Designing a minibinder against a Eubacteriales sigma factor

How can one small protein complement a surface that is both oily and acidic? This site, on a sigma factor from Eubacteriales, sets aromatic and aliphatic side chains beside glutamates and an aspartate. Covering the first kind releases water favorably, while covering the second can strand a charge without a partner.

The target, possibly a single domain of the protein: MGYSQSALVEGIKNKDVLAYEYMINKYTKTIYCLAYNILCQSLNREDIEECVSDVFLDAWVKINDFDQEKGNFRTWLLILTKCKALIYKRKKVLQMLLLSKD

The starting 94-residue minibinder: NEESEESAEARKKYRAMRKDFVELVKKTGDPRKAARLLAKKYGLSDDAAERLAEILERMYRQSSPSGDDESIHFLGARLSFFLRLFIRANASAQ

Structure prediction before any mutation:
């Protein structure tokens, strides 16, 4: 409930714990589902959960890069999610290739 | 990767903290007490420990009205984020 997009973004910029908690409660399922769709055939649940936590850390680190005039916060999080999930997937592919070479 | 870079030490620490929290909740039956014990074990400040305890208690209750092991299962990603955030904040204060 509770947060407008601008209030949420400002809260995250100010490291407000309630804003972080709201973001996580609102978006974890959505982000998890996207990451799962990309990673479920490559990685186990624990790795997918770690990927999701990376997305939230990226949001915390990169919040000042978010431009509300260019998109909404949900879409921005989904972009971060896709990028992070692809990184996790590529790491798994690289591990497989290194094992086959050795 | 400069902005998301975590040391291998930090990753090992949050994974250990996550495992310890689940165990402490099972032992104490009280997620707030479990969070305080976790914070003490890992040397968080009193203010950080209390904030962590409030957050983890709320997340635990929101995840399962019944309070069984399934409730912690969905928490995995959310718990990991807050633990990693607290570890990063404390690392900058070393």
């Amino acid at each position: 409930m509770g947060y407008s997009q601008s209030a949420l973004v400002e809260g995250i910029k100010n490291k407000d714990v309630l804003a972080y908690e709201y973001m996580i409660n609102k978006y974890t399922k959505t982000i998890y589902c996207l990451a799962y769709n990309i990673l479920c055939q490559s990685l186990n649940r624990e790795d997918i959960e770690e990927c999701v936590s990376d997305v939230f850390l990226d949001a915390w680190v990169k919040i000042n890069d978010f431009d509300q005039e260019k998109g909404n916060f949900r879409t921005w999080l989904l972009i971060l999610t896709k990028c992070k999930a692809l990184i996790y997937k590529r790491k798994k592919v690289l591990q497989m290739l290194l094992l086959s070479k050795d | 990767n400069e902005e998301s870079e975590e040391s291998a030490e930090a990753r090992k620490k949050y994974r250990a903290m996550r495992k310890d929290f689940v165990e402490l909740v099972k032992k104490t039956g009280d997620p707030r007490k479990a969070a305080r014990l976790l914070a003490k074990k890992y040397g968080l400040s009193d203010d950080a420990a209390e904030r962590l305890a409030e957050i983890l208690e709320r997340m635990y209750r929101q995840s399962s009205p019944s309070g069984d092991d399934e409730s912690i299962h969905f928490l995995g990603a959310r718990l990991s984020f807050f633990l990693r955030l607290f570890i990063r904040a404390n690392a900058s204060a070393q």

All structures and binding outcomes here are computed, and none comes from an assay. Each design makes swaps in the baseline, the best binder so far. Swapped residues are the binder's, and the partners they touch are the target's.

1. Phe74 in binder helix 4 rests against target Thr28 and Lys29. What does Phe74→Trp do? Prediction: the design ranks far higher and becomes the baseline. Tryptophan lies against target Tyr32 and Glu49, a reach its larger ring probably allows. Binder Glu70 gains a salt bridge to target Arg45, and binder His73 and Arg11 gain hydrogen bonds to target Glu49 and Tyr88, respectively, although a few other contacts lapse.

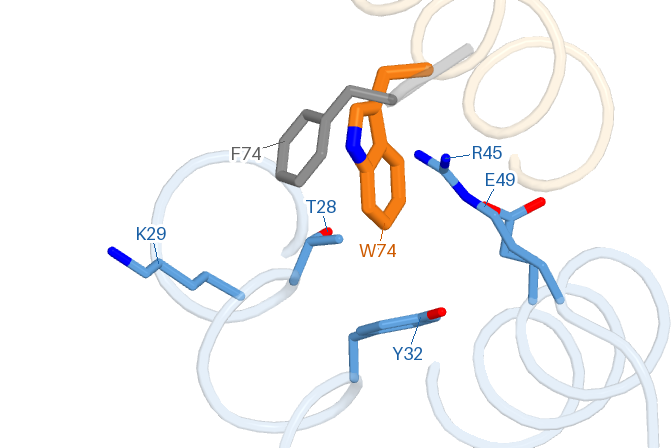
Phe74→Trp near target Thr28, Lys29, Tyr32 and Glu49, with the old side chain gray, the new one orange and target residues blue. These views use one predicted model apiece and draw its polar contacts as dashes; only those that persist from model to model count as bonds in the text.

2. Gln62 hydrogen-bonds to target Asn25, His73 to Arg45 and Glu49, and Ala77 grazes Glu49. How do Gln62→Ala, His73→Arg and Ala77→Leu fare? Prediction: the rank is essentially unchanged, and the baseline stays. Alanine loses its partner, leucine leans on Glu49, and arginine pairs with Glu49 but sits near the like-charged Arg45. Gains and losses may cancel.

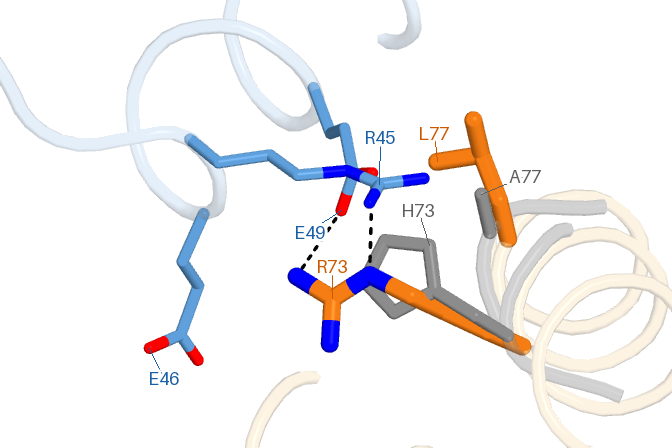
His73→Arg and Ala77→Leu beside target Arg45, Glu46 and Glu49.

3. Phe82 nestles against target Tyr20, Glu21 and Ile24. What follows from adding a hydroxyl through Phe82→Tyr? Prediction: the design ranks lower. The ring keeps Tyr20 and Ile24 but loses Glu21. The hydroxyl finds no hydrogen bond on the target, so it may cost desolvation with nothing in return.

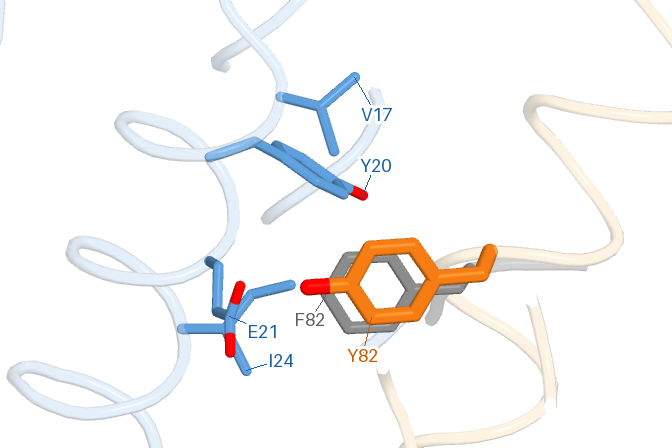
Phe82→Tyr among target Val17, Tyr20, Glu21 and Ile24.

4. Met59 touches target Ile24, and Gln62 bonds to Asn25. Arg84 hydrogen-bonds to Ser53, pairs with Asp54 and lies along Leu57. What about Met59→Gln, Gln62→Leu and Arg84→Leu? Prediction: this is expected to be a weaker binder. The pose shifts, Gln59 takes over the bond to Asn25, and both leucines only skim the target. Losing Arg84's polar contacts may contribute, though binder Arg11 and Arg18 also lose their original salt bridges.

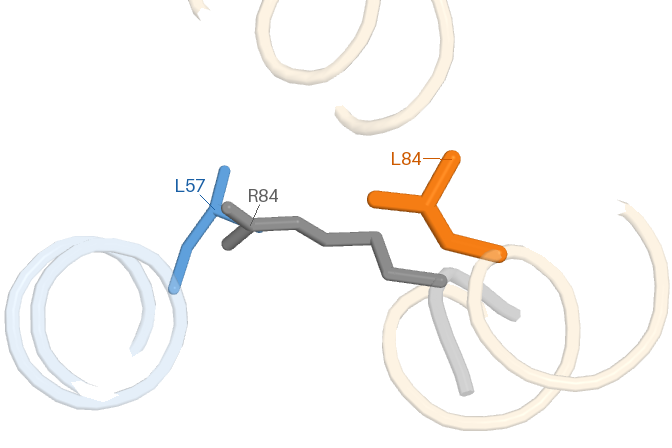
Arg84→Leu near target Leu57, with the old binder overlaid on the new pose.

5. Glu6 has no regular partner, Arg18 pairs with target Glu49, and Phe81 sits among Ile24, Thr28, Val52, Ser53 and Phe56. Where do Glu6→Phe, Arg18→Tyr and Phe81→Ile lead? Prediction: the design ranks far worse. The binder cannot be placed reliably, so no new contacts can be read. Removing a charge pair and a well-surrounded ring together is a plausible cause.

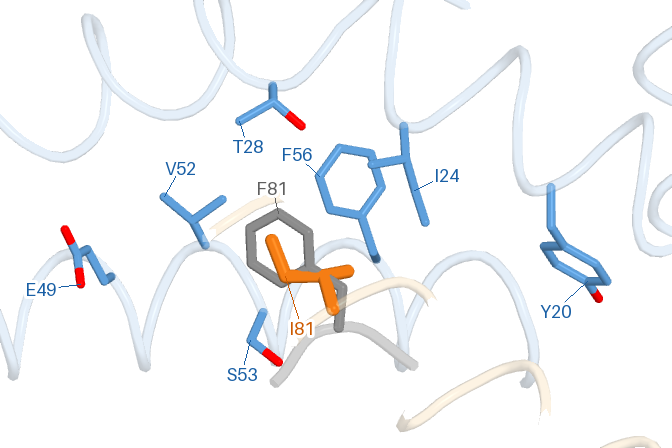
Phe81→Ile with target Ile24, Thr28, Val52, Ser53 and Phe56.

6. Arg18, Glu70 and Arg84 form salt bridges with target Glu49, Arg45 and Asp54, respectively. What happens with Arg18→Tyr, Glu70→Tyr and Arg84→Ser? Prediction: predicted affinity decreases sharply. The binder adopts a different pose, with its Tyr18 against target Glu50 and Ser53, its Ser84 brushing target Val17 and its Tyr70 unengaged. The lost charge pairs may jointly have set its orientation.

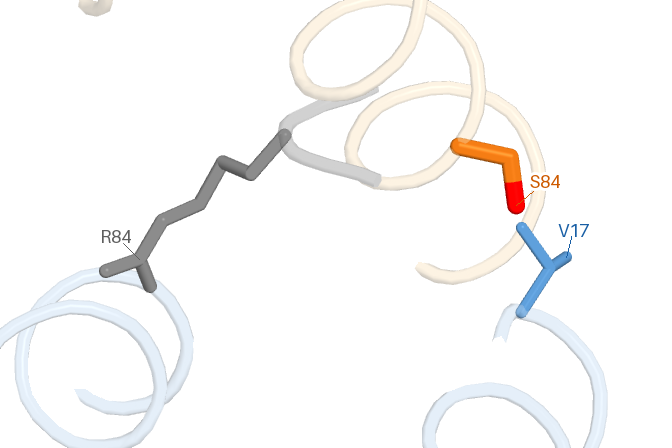
Arg84→Ser near target Val17, with the old binder overlaid on the new pose.

7. Met59 meets target Ile24, Trp74 covers Tyr32 and Glu49, and Ala77 lightly touches Glu49. How do Met59→Leu, Trp74→Phe and Ala77→Pro compare? Prediction: the design ranks much lower. In a shifted pose, leucine disengages, phenylalanine meets Lys29 and Tyr32, and proline contacts Glu49 and Val52. Undoing the first design's swap probably hurts, and proline, lacking a backbone NH, may strain helix 4.

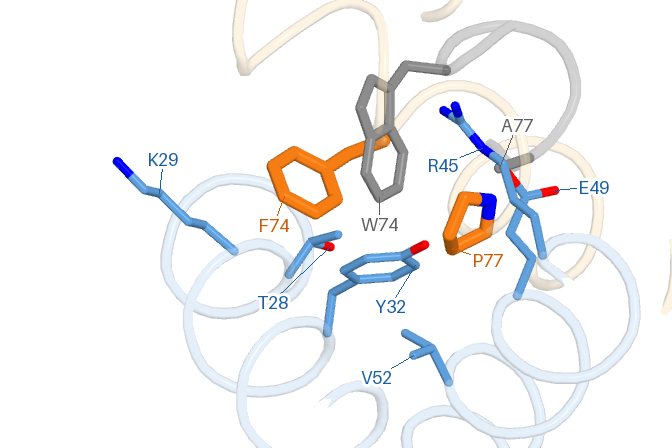
Trp74→Phe and Ala77→Pro near target Lys29, Tyr32, Glu49 and Val52.

8. Met59 and Gln62 contact target Ile24 and Asn25, while Phe81 occupies the hollow by Val52 and Phe56. What comes of Met59→Arg, Gln62→Tyr and Phe81→Gln? Prediction: a far weaker binder is expected. The pose moves, Arg59 just reaches Asn25, and the other new side chains find no lasting partner. A polar amide probably suits that largely nonpolar hollow poorly, though it is not tested alone.

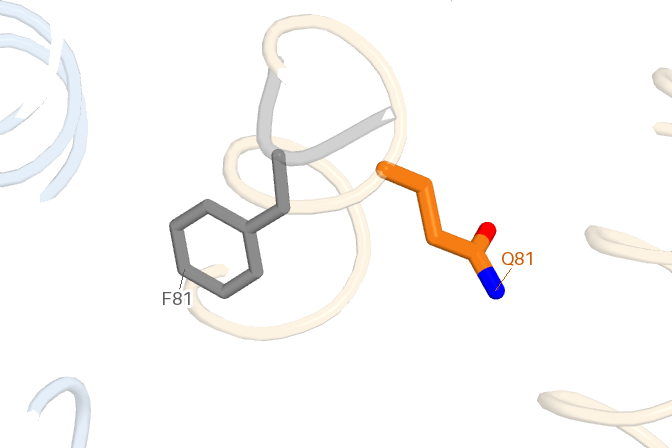
Phe81→Gln with the old binder overlaid on the new pose and no target residue near enough to draw.

9. Arg58 pairs with target Glu21, Trp74 lies against Tyr32 and Glu49, and Arg88 skims Leu57 and Val61. What is the effect of Arg58→His, Trp74→Leu and Arg88→Val? Prediction: the design ranks far below the baseline. Its placement is uncertain. Histidine is mostly neutral and leucine offers less surface than tryptophan, so both charge pairing and packing may suffer.

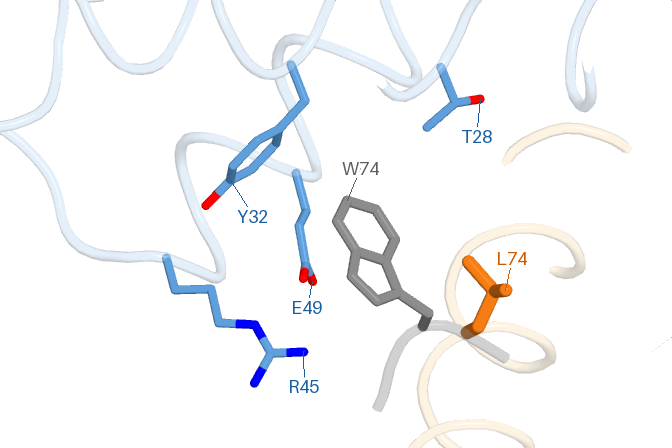
Trp74→Leu near target Thr28, Tyr32, Arg45 and Glu49.

10. Phe81 contacts target Ile24, Thr28, Val52, Ser53 and Phe56, with a backbone hydrogen bond to Tyr20. What does Phe81→Ile do alone? Prediction: predicted affinity decreases. Isoleucine keeps Ile24, Ser53 and Phe56 but loses the rest, and new contacts from binder Arg78 and Leu85 do not compensate. Shape seems to matter as well as hydrophobicity. The drop is smaller than in design 5, implicating the accompanying swaps there.

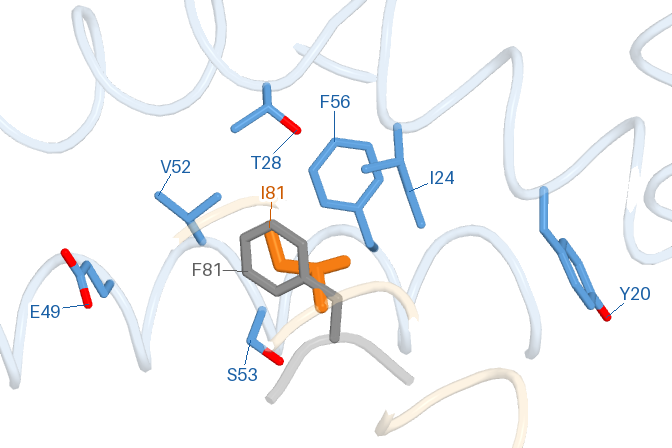
Phe81→Ile amid target Tyr20, Ile24, Thr28, Val52 and Phe56.

11. Glu70 pairs with target Arg45, Phe86 covers Val17, and Arg88 brushes Leu57 and Val61. How does the binder respond to Glu70→Arg, Phe86→Gln and Arg88→Lys? Prediction: it ranks worse. Lysine settles against Leu57, but glutamine leaves Val17 and Arg70 now faces another positive charge in Arg45. Repulsion and lost nonpolar contact could each contribute.

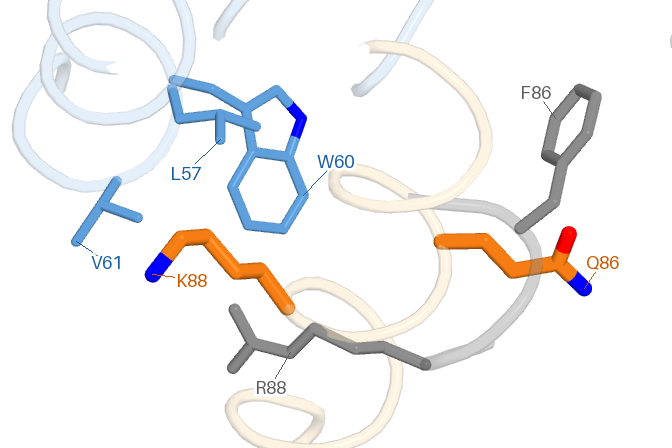
Arg88→Lys and Phe86→Gln with target Leu57, Trp60 and Val61, the old binder overlaid on the new pose.

12. Arg15 pairs with target Glu50, Phe81 fills the hollow by Phe56, and Leu85 rests on Tyr20 and Trp60. What about Arg15→Gln, Phe81→Leu and Leu85→Asn? Prediction: the rank is far lower. No dependable arrangement emerges. Shrinking one nonpolar side chain and making its neighbor polar may undermine the interface core, while a salt bridge goes too.

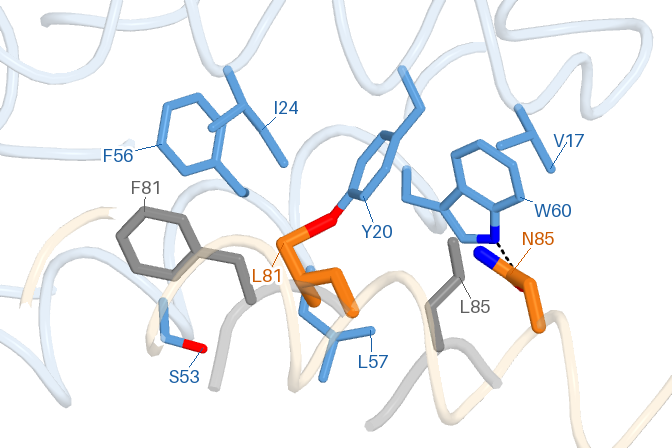
Phe81→Leu and Leu85→Asn near target Tyr20, Ile24, Phe56 and Trp60.

13. Arg11 pairs with target Glu50 and Asp54, Phe82 touches Tyr20, Glu21 and Ile24, and Leu85 meets Tyr20 and Trp60. What do Arg11→Glu, Phe82→Trp and Leu85→Val bring? Prediction: the design is expected to be a much weaker binder. Its position is unresolved. Glutamate would presumably repel the target's acids, and the resized nonpolar side chains may fit poorly.

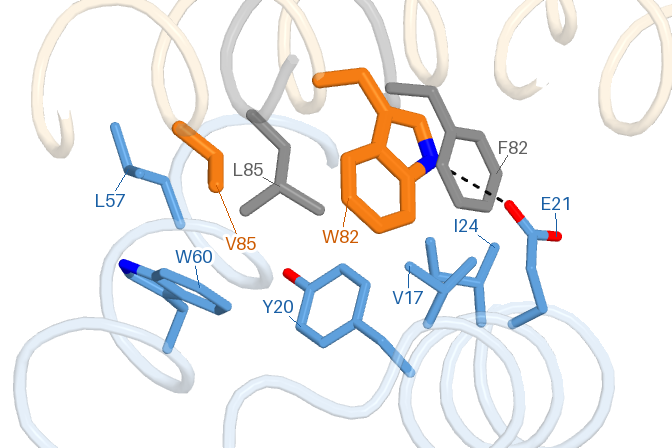
Phe82→Trp and Leu85→Val near target Tyr20, Glu21, Ile24 and Trp60.

14. Glu5 has no persistent contact, Arg18 pairs with target Glu49, and Phe86 touches Val17. Where do Glu5→Lys, Arg18→Tyr and Phe86→Tyr leave the design? Prediction: it ranks much worse. The modelled pose is too doubtful to explain why. Arg18→Tyr recurs from designs 5 and 6, which makes it a suspect, but it never appears alone.

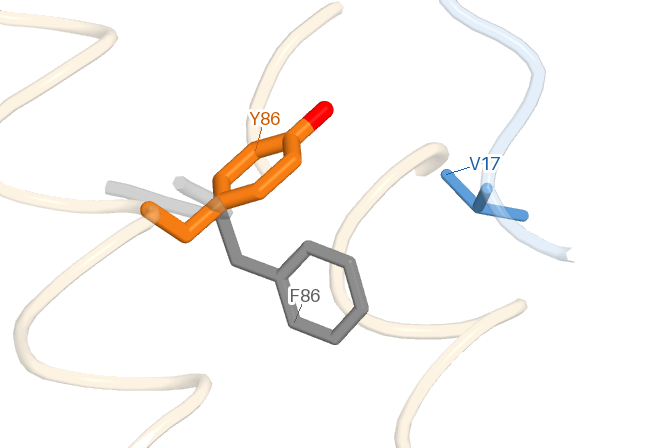
Phe86→Tyr beside target Val17.

15. Arg18 and Arg58 pair with target Glu49 and Glu21, and Phe82 sits against Tyr20, Glu21 and Ile24. How do Arg18→Gly, Arg58→Lys and Phe82→Trp fare? Prediction: predicted affinity decreases steeply. Again the binder has no trustworthy placement. Lysine preserves its charge, but glycine removes one and may loosen helix 1, while tryptophan may crowd its neighbors.

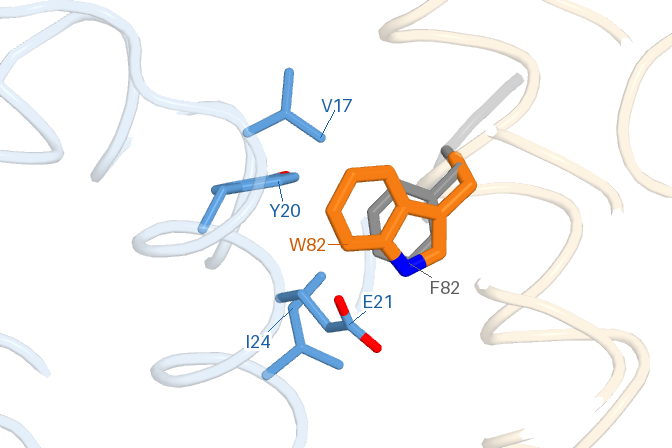
Phe82→Trp among target Val17, Tyr20, Glu21 and Ile24.

16. Arg15 in helix 1 forms a salt bridge with target Glu50. What does the single swap Arg15→Gln change? Prediction: the design ranks lower. Glutamine makes only glancing contact with Glu50. A shorter, neutral side chain apparently cannot replace the charge pair, even though it remains polar.

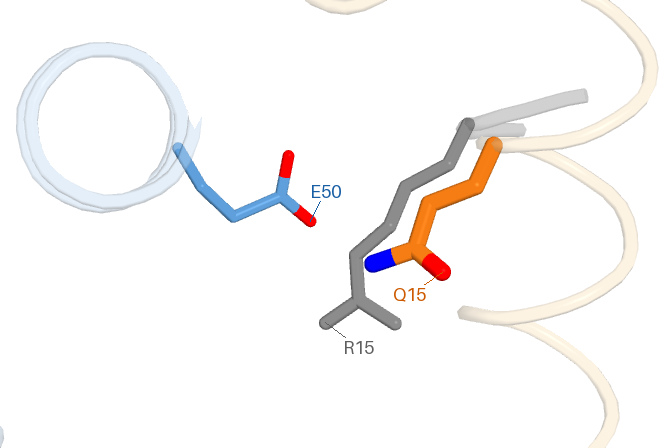
Arg15→Gln beside target Glu50.

17. Binder Asp20 has no regular partner, Arg78 grazes target Ile24 and Asn25, and Ser80 scarcely meets Ser53. What follows from Asp20→Ala, Arg78→Lys and Ser80→Leu? Prediction: the design ranks far higher and becomes the baseline. Leucine lies against Glu50 and Ser53, and binder Arg88 closes on target Val61, while Ala20 and Lys78 make no steady contact. Leucine may fill spare room and alanine may stabilize helix 1, but the credit cannot be divided.

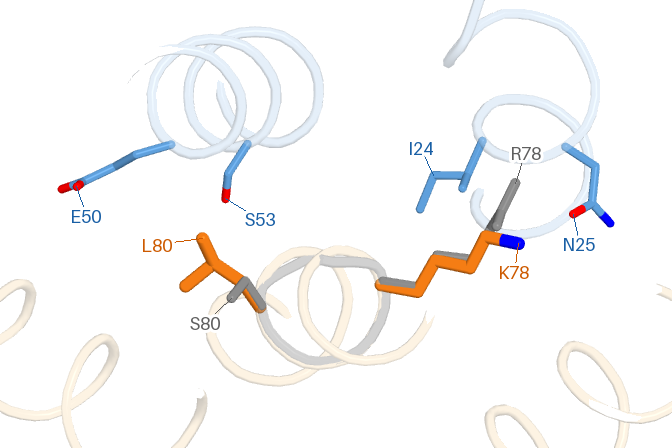
Ser80→Leu and Arg78→Lys near target Ile24, Asn25, Glu50 and Ser53.

18. Arg51 lies against target Val17, Phe81 occupies its hollow, and Arg84 engages Ser53, Asp54 and Leu57. What results from Arg51→Asp, Phe81→Leu and Arg84→Thr? Prediction: the design ranks far worse than the new baseline. The pose shifts, aspartate and leucine lose contact, and threonine merely brushes Val17. Salt bridges from binder Arg15, Arg18 and Glu70 also vanish, suggesting that the swapped residues together help hold the interface in register.

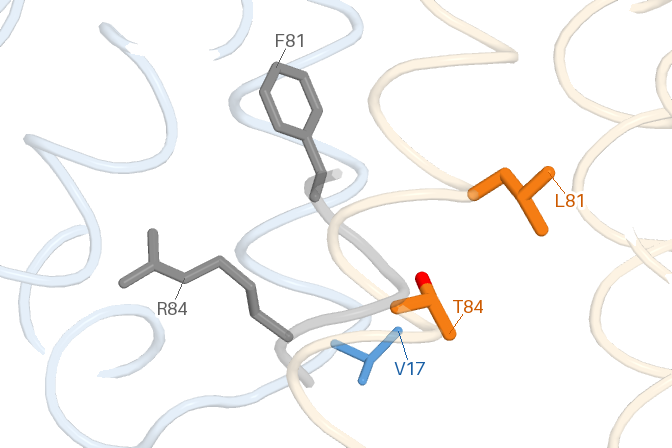
Phe81→Leu and Arg84→Thr with target Val17, the old binder overlaid on the new pose.

The best overall is design 17, combining Phe74→Trp, Asp20→Ala, Arg78→Lys and Ser80→Leu. It ranks far above the start, with a confidently modelled interface.

The final sequence: NEESEESAEARKKYRAMRKAFVELVKKTGDPRKAARLLAKKYGLSDDAAERLAEILERMYRQSSPSGDDESIHWLGAKLLFFLRLFIRANASAQ

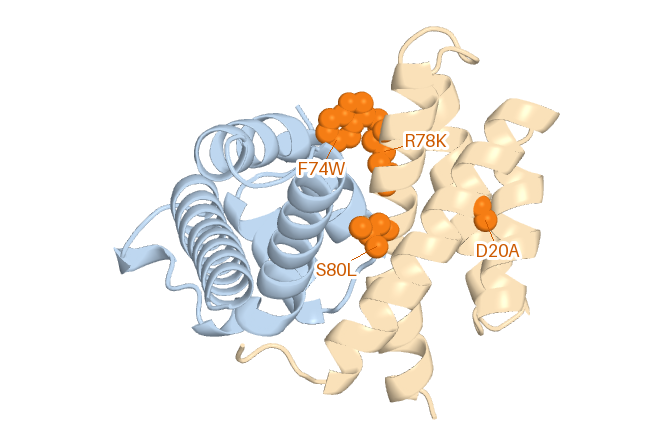
The final complex, with the target pale blue, the binder pale orange and side chains that differ from the start as orange spheres.

So what does this target want? The predictions favor a nonpolar core on binder helix 4: tryptophan at 74 against target Tyr32, phenylalanine at 81 by Val52 and Phe56, and phenylalanine at 82 by Tyr20 and Ile24. Single swaps support each choice. Leucines at 80 and 85 and phenylalanine at 86 extend that surface, though their evidence comes from combined swaps.

Around this core, the predictions favor complementary charges: binder arginines at 11, 15, 18 and 84 facing target Glu49, Glu50 and Asp54, arginine at 58 facing Glu21, and glutamate at 70 facing Arg45. Of these, only Arg15 is tested alone. They argue against smaller side chains at 74 and 81, a hydroxyl at 82, polar replacements in the core, and neutralizing or reversing the paired charges.